# Antibody Fv design against an HsdS domain

The target is the type I restriction enzyme specificity HsdS domain protein from Mycoplasma haemofelis.

Target sequence: MSFSKETQDVRYLKFGDVCKIRSGTRFYPQFQTNSGFPIVRVKNIRDGQITTEGLSYCDPKNHNSAIIRQGDIVMARAGRTGVVGINLTGREFFFNENVFKLVPNRRFVTSRYLYLFLSRHQDIKTKLKG

Starting Fv, numbered sequentially along each chain: VH: QVQLQQSRAELARPGASVKMSCKASGYTFTNYAMQWVKQRPGQALEWIGYISPLIGFTKNNQKFKDKATLTADKSSSTAYMQLSSLTSDDSAVYYCARIGAFTDYWGQGTTLTVSS VL: DIVLTQSPAILSVTPGDSVSLSCRASQSVEAALHWYQQRSHESPRLLITYATLRASGIPSRFSGNGSGTDFTLNINSVETEDFGMYFCQQDFSTPWTFGGGTKLEIK

Predicted starting complex, target first:
Amino acid sequence: MSFSKETQDVRYLKFGDVCKIRSGTRFYPQFQTNSGFPIVRVKNIRDGQITTEGLSYCDPKNHNSAIIRQGDIVMARAGRTGVVGINLTGREFFFNENVFKLVPNRRFVTSRYLYLFLSRHQDIKTKLKG
Amino acid sequence: QVQLQQSRAELARPGASVKMSCKASGYTFTNYAMQWVKQRPGQALEWIGYISPLIGFTKNNQKFKDKATLTADKSSSTAYMQLSSLTSDDSAVYYCARIGAFTDYWGQGTTLTVSS
Amino acid sequence: DIVLTQSPAILSVTPGDSVSLSCRASQSVEAALHWYQQRSHESPRLLITYATLRASGIPSRFSGNGSGTDFTLNINSVETEDFGMYFCQQDFSTPWTFGGGTKLEIK
């Protein structure tokens, strides 16, 4: 999908040209702690957003993944496969192997547009609109 | 280098409004939330809220719901806070801050003095 | 709102002393408790994030522990540059809140 100054230009692109996928790092239960850096798992993706109750935690030395930043879009890889959420929590997280981070190609799309597009395959009751 | 440059000190009368700015440089403005914090002399810090510049999403402390309005201009990488219906209780230093994993960046603060 | 109570309000110490600062939350914040330093006339600076993790560039004499409701910031062998205000902050639940602070002062 392409956006240009000329509203009549339409281009067709593969999904991989529009966004890339970052997989999370495997989270081993023996490294779970009561403190340390938080890890988003599939259960923390609810209602189109990331929720922060009951996060997993670890010493970052034992679980080093890419970071979910504000406005990033994640998607469940396993369990509730395909469920998406946007990070509007004001916080940052690691994520485990069952969660994908979607990295939009900013030449073509914004994170907001990508989130809205993907959410059409999900419950339309998501609160991202407002 | 990441920098948050806040606007100059403000002097205002009760009942007026002021709009403070926080200009970000050295990073991708839309990748991080920007928070605002109030500090009265000798008192604790108070969280006002944050804004996500990417989509304009805000989360405000209810205490400041009718006092502070947070906005952002992506084209200038600038966050704004407008304070309305000023009283002497609004006299404070106001900070903007970008909080990330393991690092933080704070503006230098904007001092607001509200006097009759 | 989650209330963070810091104690003591003032710590008077000599450089080289080791100190512990307390922060107690009115309800569990899990690990979402962060420590800041604010020197006189300066902006706050992040020292410890998520109760135990030192922020980038923070000397190893600073350490934190705790989870849930009880948290401690430790400063091993206080240096002259460490005097100032220390406060805790939670971002578990909005509104995010700060403790009242502990002033670390010489003598």
């Amino acid at each position: 999908m392409s956006f240009s100054k000329e509203t009549q230009d339409v281009r067709y692109l593969k999904f991989g040209d529009v966004c890339k996928i970052r997989s999370g790092t495997r989270f081993y239960p023996q490294f779970q702690t009561n403190s340390g850096f938080p890890i988003v798992r599939v259960k923390n993706i609810r209602d189109g957003q990331i929720t922060t109750e009951g996060l997993s935690y670890c010493d970052p030395k034992n679980h080093n993944s890419a970071i979910i930043r504000q406005g990033d879009i994640v998607m469940a890889r396993a369990g509730r496969t395909g469920v998406v959420g946007i990070n509007l929590t004001g916080r940052e997280f690691f994520f485990n192997e069952n969660v994908f981070k979607l990295v939009p190609n900013r030449r073509f799309v914004t994170s907001r547009y990508l989130y809205l597009f993907l959410s059409r395959h999900q419950d339309i009751k998501t609160k991202l609109k407002g | 280098q990441v920098q948050l440059q806040q606007s100059r000190a403000e002097l205002a009368r009760p009942g007026a409004s002021v709009k403070m700015s926080c200009k970000a440089s050295g990073y991708t403005f839309t990748n991080y939330a920007m928070q605002w914090v109030k500090q009265r002399p000798g008192q604790a810090l108070e969280w006002i809220g944050y804004i996500s510049p990417l989509i304009g999403f805000t989360k405000n402390n209810q205490k400041f719901k009718d006092k502070a309005t947070l906005t952002a201009d992506k084209s200038s990488s600038t966050a704004y806070m407008q304070l309305s219906s000023l009283t002497s209780d609004d006299s404070a230093v106001y900070y903007c801050a970008r909080i990330g994993a393991f690092t933080d960046y704070w503006g230098q603060g904007t001092t607001l003095t509200v006097s009759s | 709102d989650i209330v963070l109570t810091q104690s003591p309000a003032i710590l008077s110490v000599t450089p080289g002393d080791s100190v512990s600062l307390s922060c107690r939350a009115s309800q569990s914040v899990e690990a979402a408790l962060h420590w800041y330093q604010q020197r006189s006339h300066e902006s706050p600076r992040l020292l410890i994030t998520y109760a135990t993790l030192r922020a980038s560039g923070i000397p190893s004499r600073f350490s934190g522990n705790g989870s849930g409701t009880d948290f401690t910031l430790n400063i091993n062998s206080v240096e002259t540059e460490d005097f100032g205000m220390y406060f805790c902050q939670q971002d578990f639940s909005t509104p995010w809140t700060f403790g009242g602070g502990t002033k670390l002062e010489i003598k």

All structures and effects described here are computed predictions, not measurements.

## Round 1

With heavy-chain N31→S and light-chain D91→T and F92→Y, predicted affinity increases over the starting design. In CDR-H1, S31 gains a backbone hydrogen bond with target Q70. In CDR-L3, T91 loses aspartate's salt bridge to target R91 but keeps a backbone hydrogen bond, while Y92, like phenylalanine, only grazes the target. No mutation can be credited alone. This variant becomes the parent.

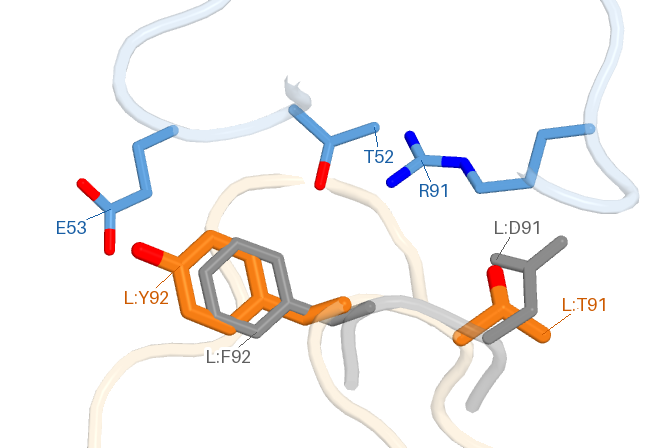
Light-chain F92→Y and D91→T near target T52, E53 and R91, with old side chains gray, new ones orange and target residues blue. In every panel, a dashed line is a polar contact in that particular model; some don't hold up in repeat predictions, and the text doesn't count them.

## Round 2

The heavy-chain S52→I, T103→K variant is predicted to outperform the parent. In CDR-H2, isoleucine gives up serine's hydrogen bond to target Q70 but lies against both Q70 and L88, suggesting that nonpolar bulk suits this spot. Position 103 in CDR-H3 makes no lasting contact either way. Both mutations carry forward.

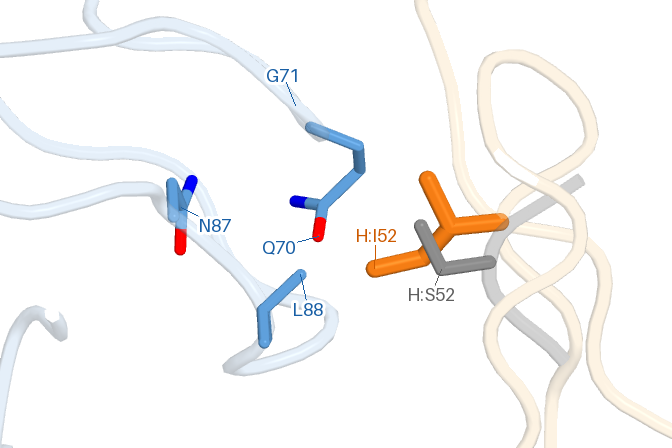
Heavy-chain S52→I with target Q70, G71, N87 and L88.

## Round 3

Heavy-chain I52→E with light-chain W96→Q will presumably bind far more weakly than the parent. I52 rested against target Q70 and L88, and W96 in CDR-L3 covered target G90. The variant cannot be placed reliably on the target, so its contacts are unknown; losing hydrophobic surface at both sites is a plausible cause. The parent stays.

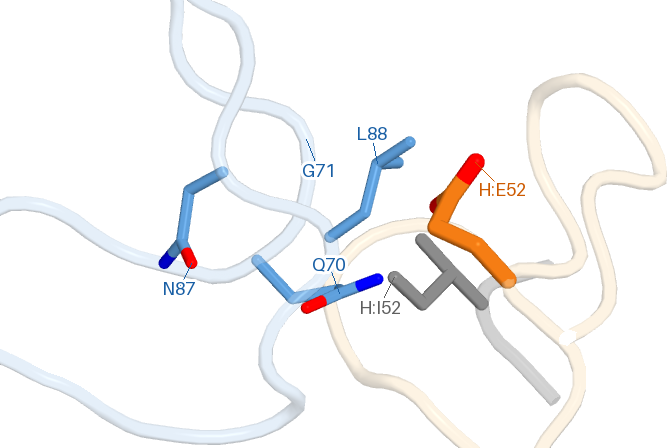
Heavy-chain I52→E with target Q70, G71, N87 and L88.

## Round 4

After heavy-chain L54→Q, predicted affinity is maintained. This CDR-H2 position trades packing against target G71 for a hydrogen bond to S111, apparently an even exchange. The mutation is not kept.

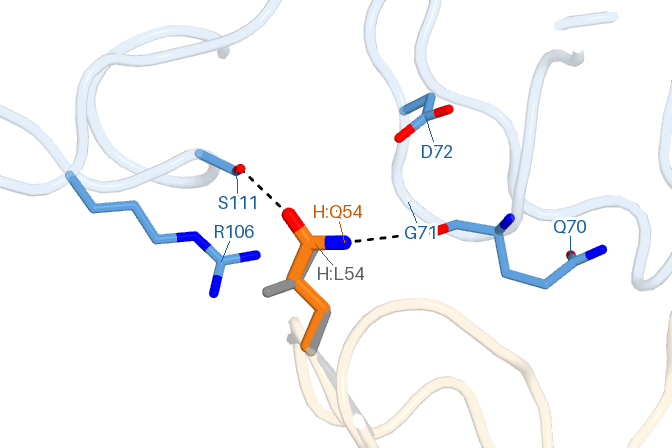
Heavy-chain L54→Q with target Q70, G71, D72, R106 and S111.

## Round 5

Heavy-chain S31→D and I52→S with light-chain T91→D perform far worse than the parent in the prediction. D31 forms a salt bridge with target R106, and D91 restores the one with target R91. S52 regains its hydrogen bond to target Q70 but leaves L88. The added polar contacts may not repay their desolvation and the lost packing. All three are dropped.

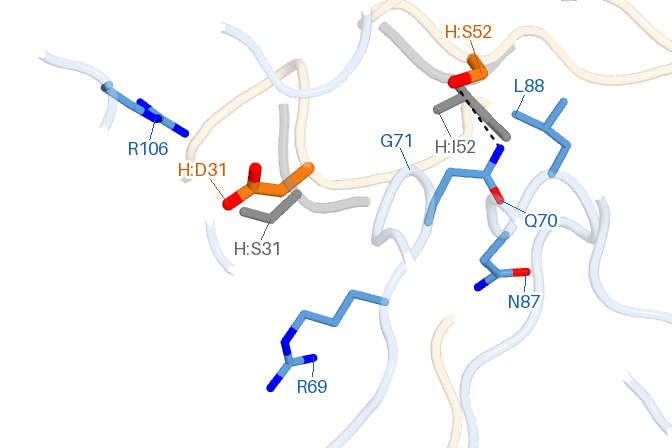
Heavy-chain I52→S and S31→D with target R69, Q70, G71, N87, L88 and R106.

## Round 6

The light-chain A51→I variant is expected to bind more strongly than the parent. Alanine in CDR-L2 hardly reached target S35, whereas isoleucine sits against it. Nearby, light-chain Y50 gains a backbone hydrogen bond with target G36 and contact with Y57, and light-chain T52 hydrogen-bonds to S35. The larger side chain seems to seat the whole loop. This is the new parent.

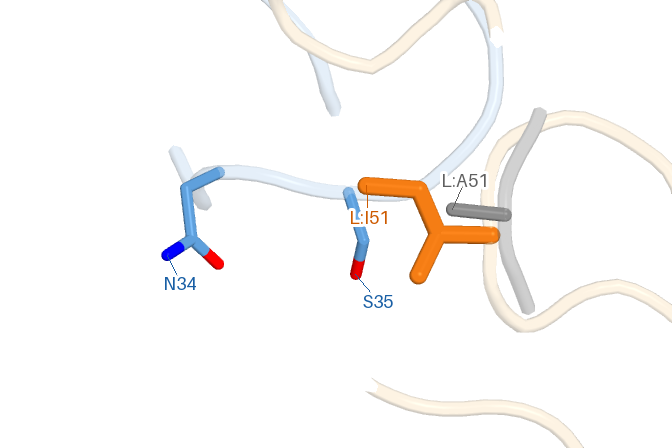
Light-chain A51→I with target N34 and S35.

## Round 7

Following heavy-chain T30→P, Y32→Q and L54→Q, computed affinity holds level. In CDR-H1, P30 loses a faint contact with target Q70, and Q32 loses tyrosine's hydrogen bond to target R69 and its packing on R69 and E92. Q54 only skims the surface. The contacts do not explain why these losses are tolerated. The parent is unchanged.

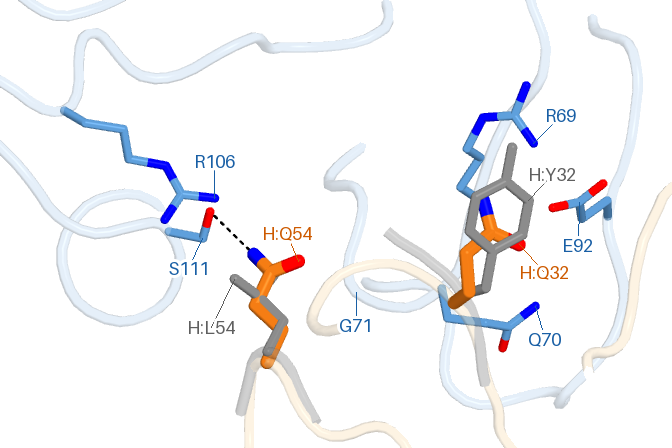
Heavy-chain Y32→Q and L54→Q with target R69, Q70, G71, E92, R106 and S111.

## Round 8

The heavy-chain Y50→Q, light-chain I51→V variant is predicted to perform far worse than the parent. Y50 in CDR-H2 hydrogen-bonded to the backbone of target L88, T89 and G90 and lay over the last two; glutamine keeps only the L88 bond. The shorter V51 scarcely reaches target S35. Either loss may contribute, and neither mutation is kept.

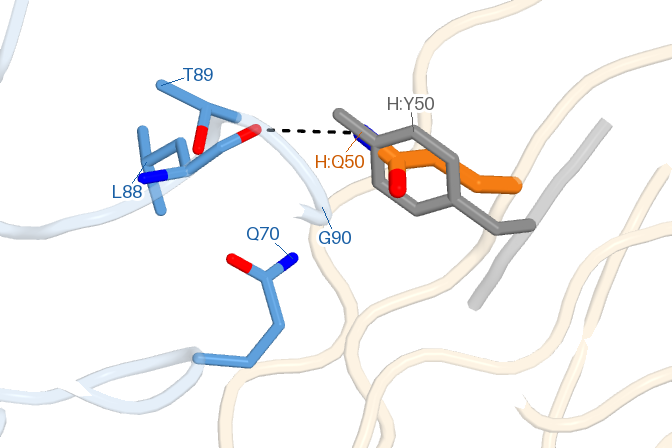
Heavy-chain Y50→Q with target Q70, L88, T89 and G90.

## Round 9

Light-chain Y50→F with T52→L will presumably bind far more weakly than the parent. Y50 lay across target G36, F37, P38 and Y57 and hydrogen-bonded to R91, while T52 hydrogen-bonded to S35. No dependable binding geometry emerges for the variant. Both mutations remove a hydroxyl, suggesting that CDR-L2 needs at least one of them. The parent stays.

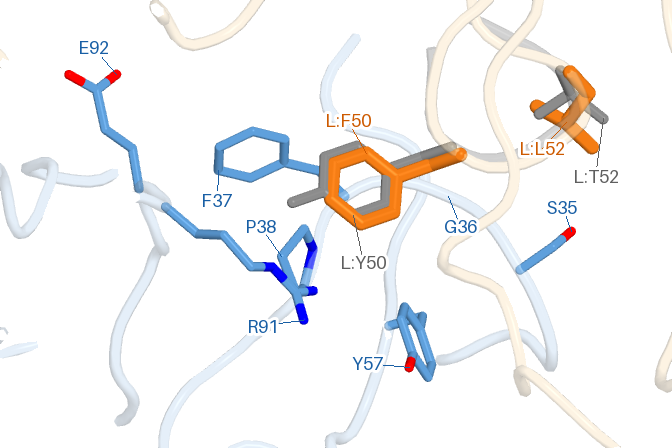
Light-chain Y50→F and T52→L with target S35, G36, F37, P38, Y57, R91 and E92.

## Round 10

With heavy-chain I52→V and L54→A and light-chain I51→R, predicted affinity decreases. V52 still meets target Q70 and L88, but A54 largely withdraws from G71. R51 retains contact with target S35 and hydrogen-bonds to the N34 backbone, yet light-chain Y50 loses its backbone bond with G36. A less well seated CDR-L2 may be partly responsible. None carries forward.

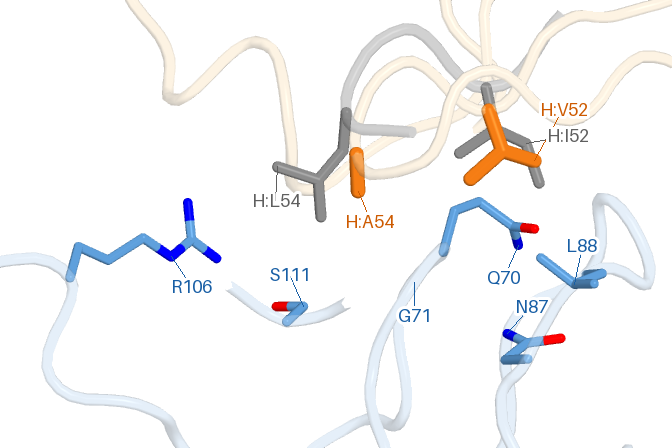
Heavy-chain I52→V and L54→A with target Q70, G71, N87, L88, R106 and S111.

## Round 11

The heavy-chain F57→L variant performs on par with the parent in the prediction. Leucine at this CDR-H2 position loses most of the ring's contact with target L88, but heavy-chain I55 now meets L88, possibly compensating. F57 is retained.

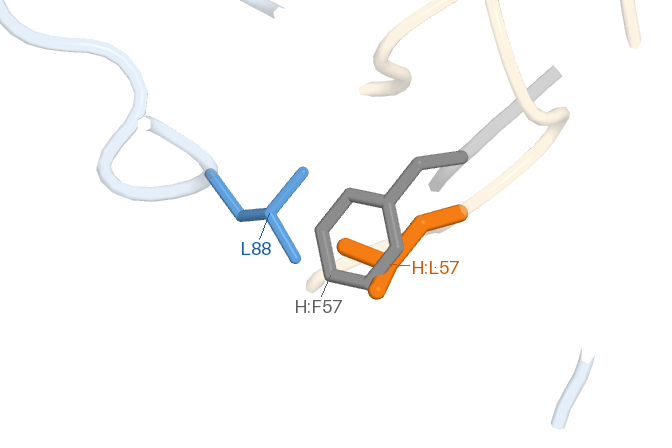
Heavy-chain F57→L with target L88.

## Round 12

Heavy-chain F57→S is expected to bind about as well as the parent. Serine only brushes target L88, and heavy-chain I55 again fills in. Position 57 appears to need neither a ring nor bulk. The parent is unchanged.

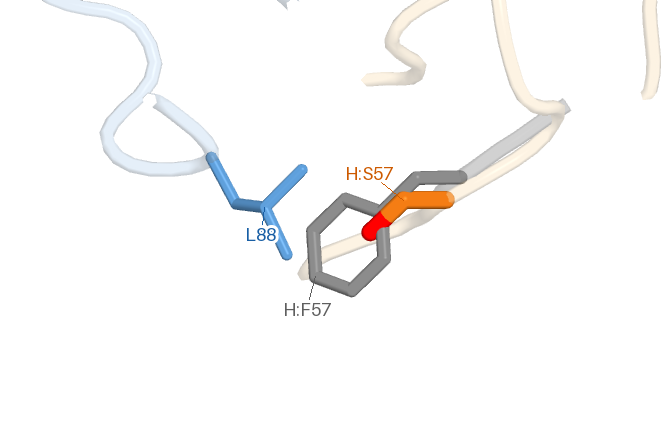
Heavy-chain F57→S with target L88.

## Round 13

After heavy-chain I52→S and light-chain I51→A and T94→S, predicted affinity falls sharply. S52 touches target Q70 but not L88, A51 leaves target S35, and light-chain Y50 loses its backbone bond with G36. Position 94 in CDR-L3 has no stable contact either way. Losing the two isoleucines is the likely cause, and all three mutations are dropped.

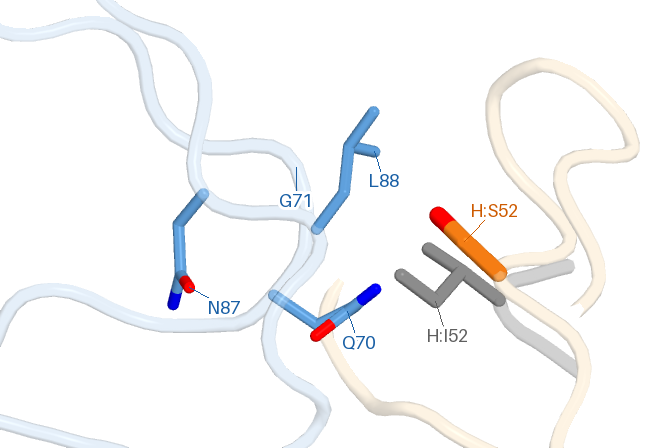
Heavy-chain I52→S with target Q70, G71, N87 and L88.

## Round 14

Heavy-chain S31→R and G100→K with light-chain I51→V are predicted to perform on par with the parent. R31 leans on target R69 and forms a salt bridge with D72, but brings positive charge near target R69 and K101. Heavy-chain K100 in CDR-H3 also approaches R69. Attraction and repulsion may cancel. V51 holds on to target S35 here, hinting that heavy-chain Y50→Q was the costlier mutation in round 8. The parent stays.

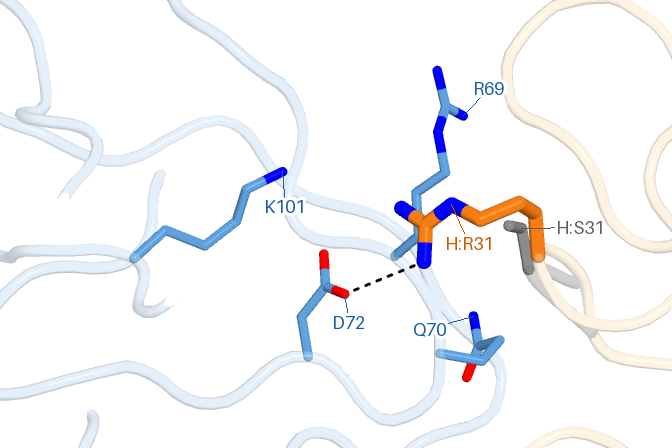
Heavy-chain S31→R with target R69, Q70, D72 and K101.

## Final design

The best design comes from round 6 and carries heavy-chain N31→S, S52→I and T103→K and light-chain A51→I, D91→T and F92→Y. It is predicted to bind far better than the start, with a confidently modelled interface.

Final sequence: VH: QVQLQQSRAELARPGASVKMSCKASGYTFTSYAMQWVKQRPGQALEWIGYIIPLIGFTKNNQKFKDKATLTADKSSSTAYMQLSSLTSDDSAVYYCARIGAFKDYWGQGTTLTVSS VL: DIVLTQSPAILSVTPGDSVSLSCRASQSVEAALHWYQQRSHESPRLLITYITLRASGIPSRFSGNGSGTDFTLNINSVETEDFGMYFCQQTYSTPWTFGGGTKLEIK

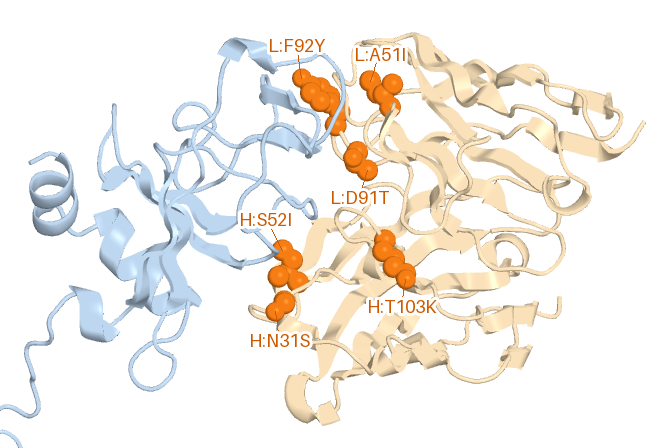
The final complex, with the target pale blue, the binder pale orange and side chains that differ from the start as orange spheres.

## What this target wants

The predictions favor close packing on two target patches. At S35–P38, they favor a branched nonpolar residue at light-chain 51, the only position where a lone mutation helps, between hydroxyl-bearing Y50 and T52. At Q70 and L88–G90, they favor isoleucine at heavy-chain 52 and tyrosine at heavy-chain 50, probably supported by light-chain W96, though these are tested only in combinations. Heavy-chain A101 and F102 against target F37, and light-chain E30 against Y57, also contribute contacts but remain untested.

Heavy-chain 54 tolerates glutamine, and 57 accepts leucine or serine. The predictions argue against polar residues at heavy-chain 52, alanine at light-chain 51, removing both CDR-L2 hydroxyls at 50 and 52, and giving up packing in exchange for salt bridges.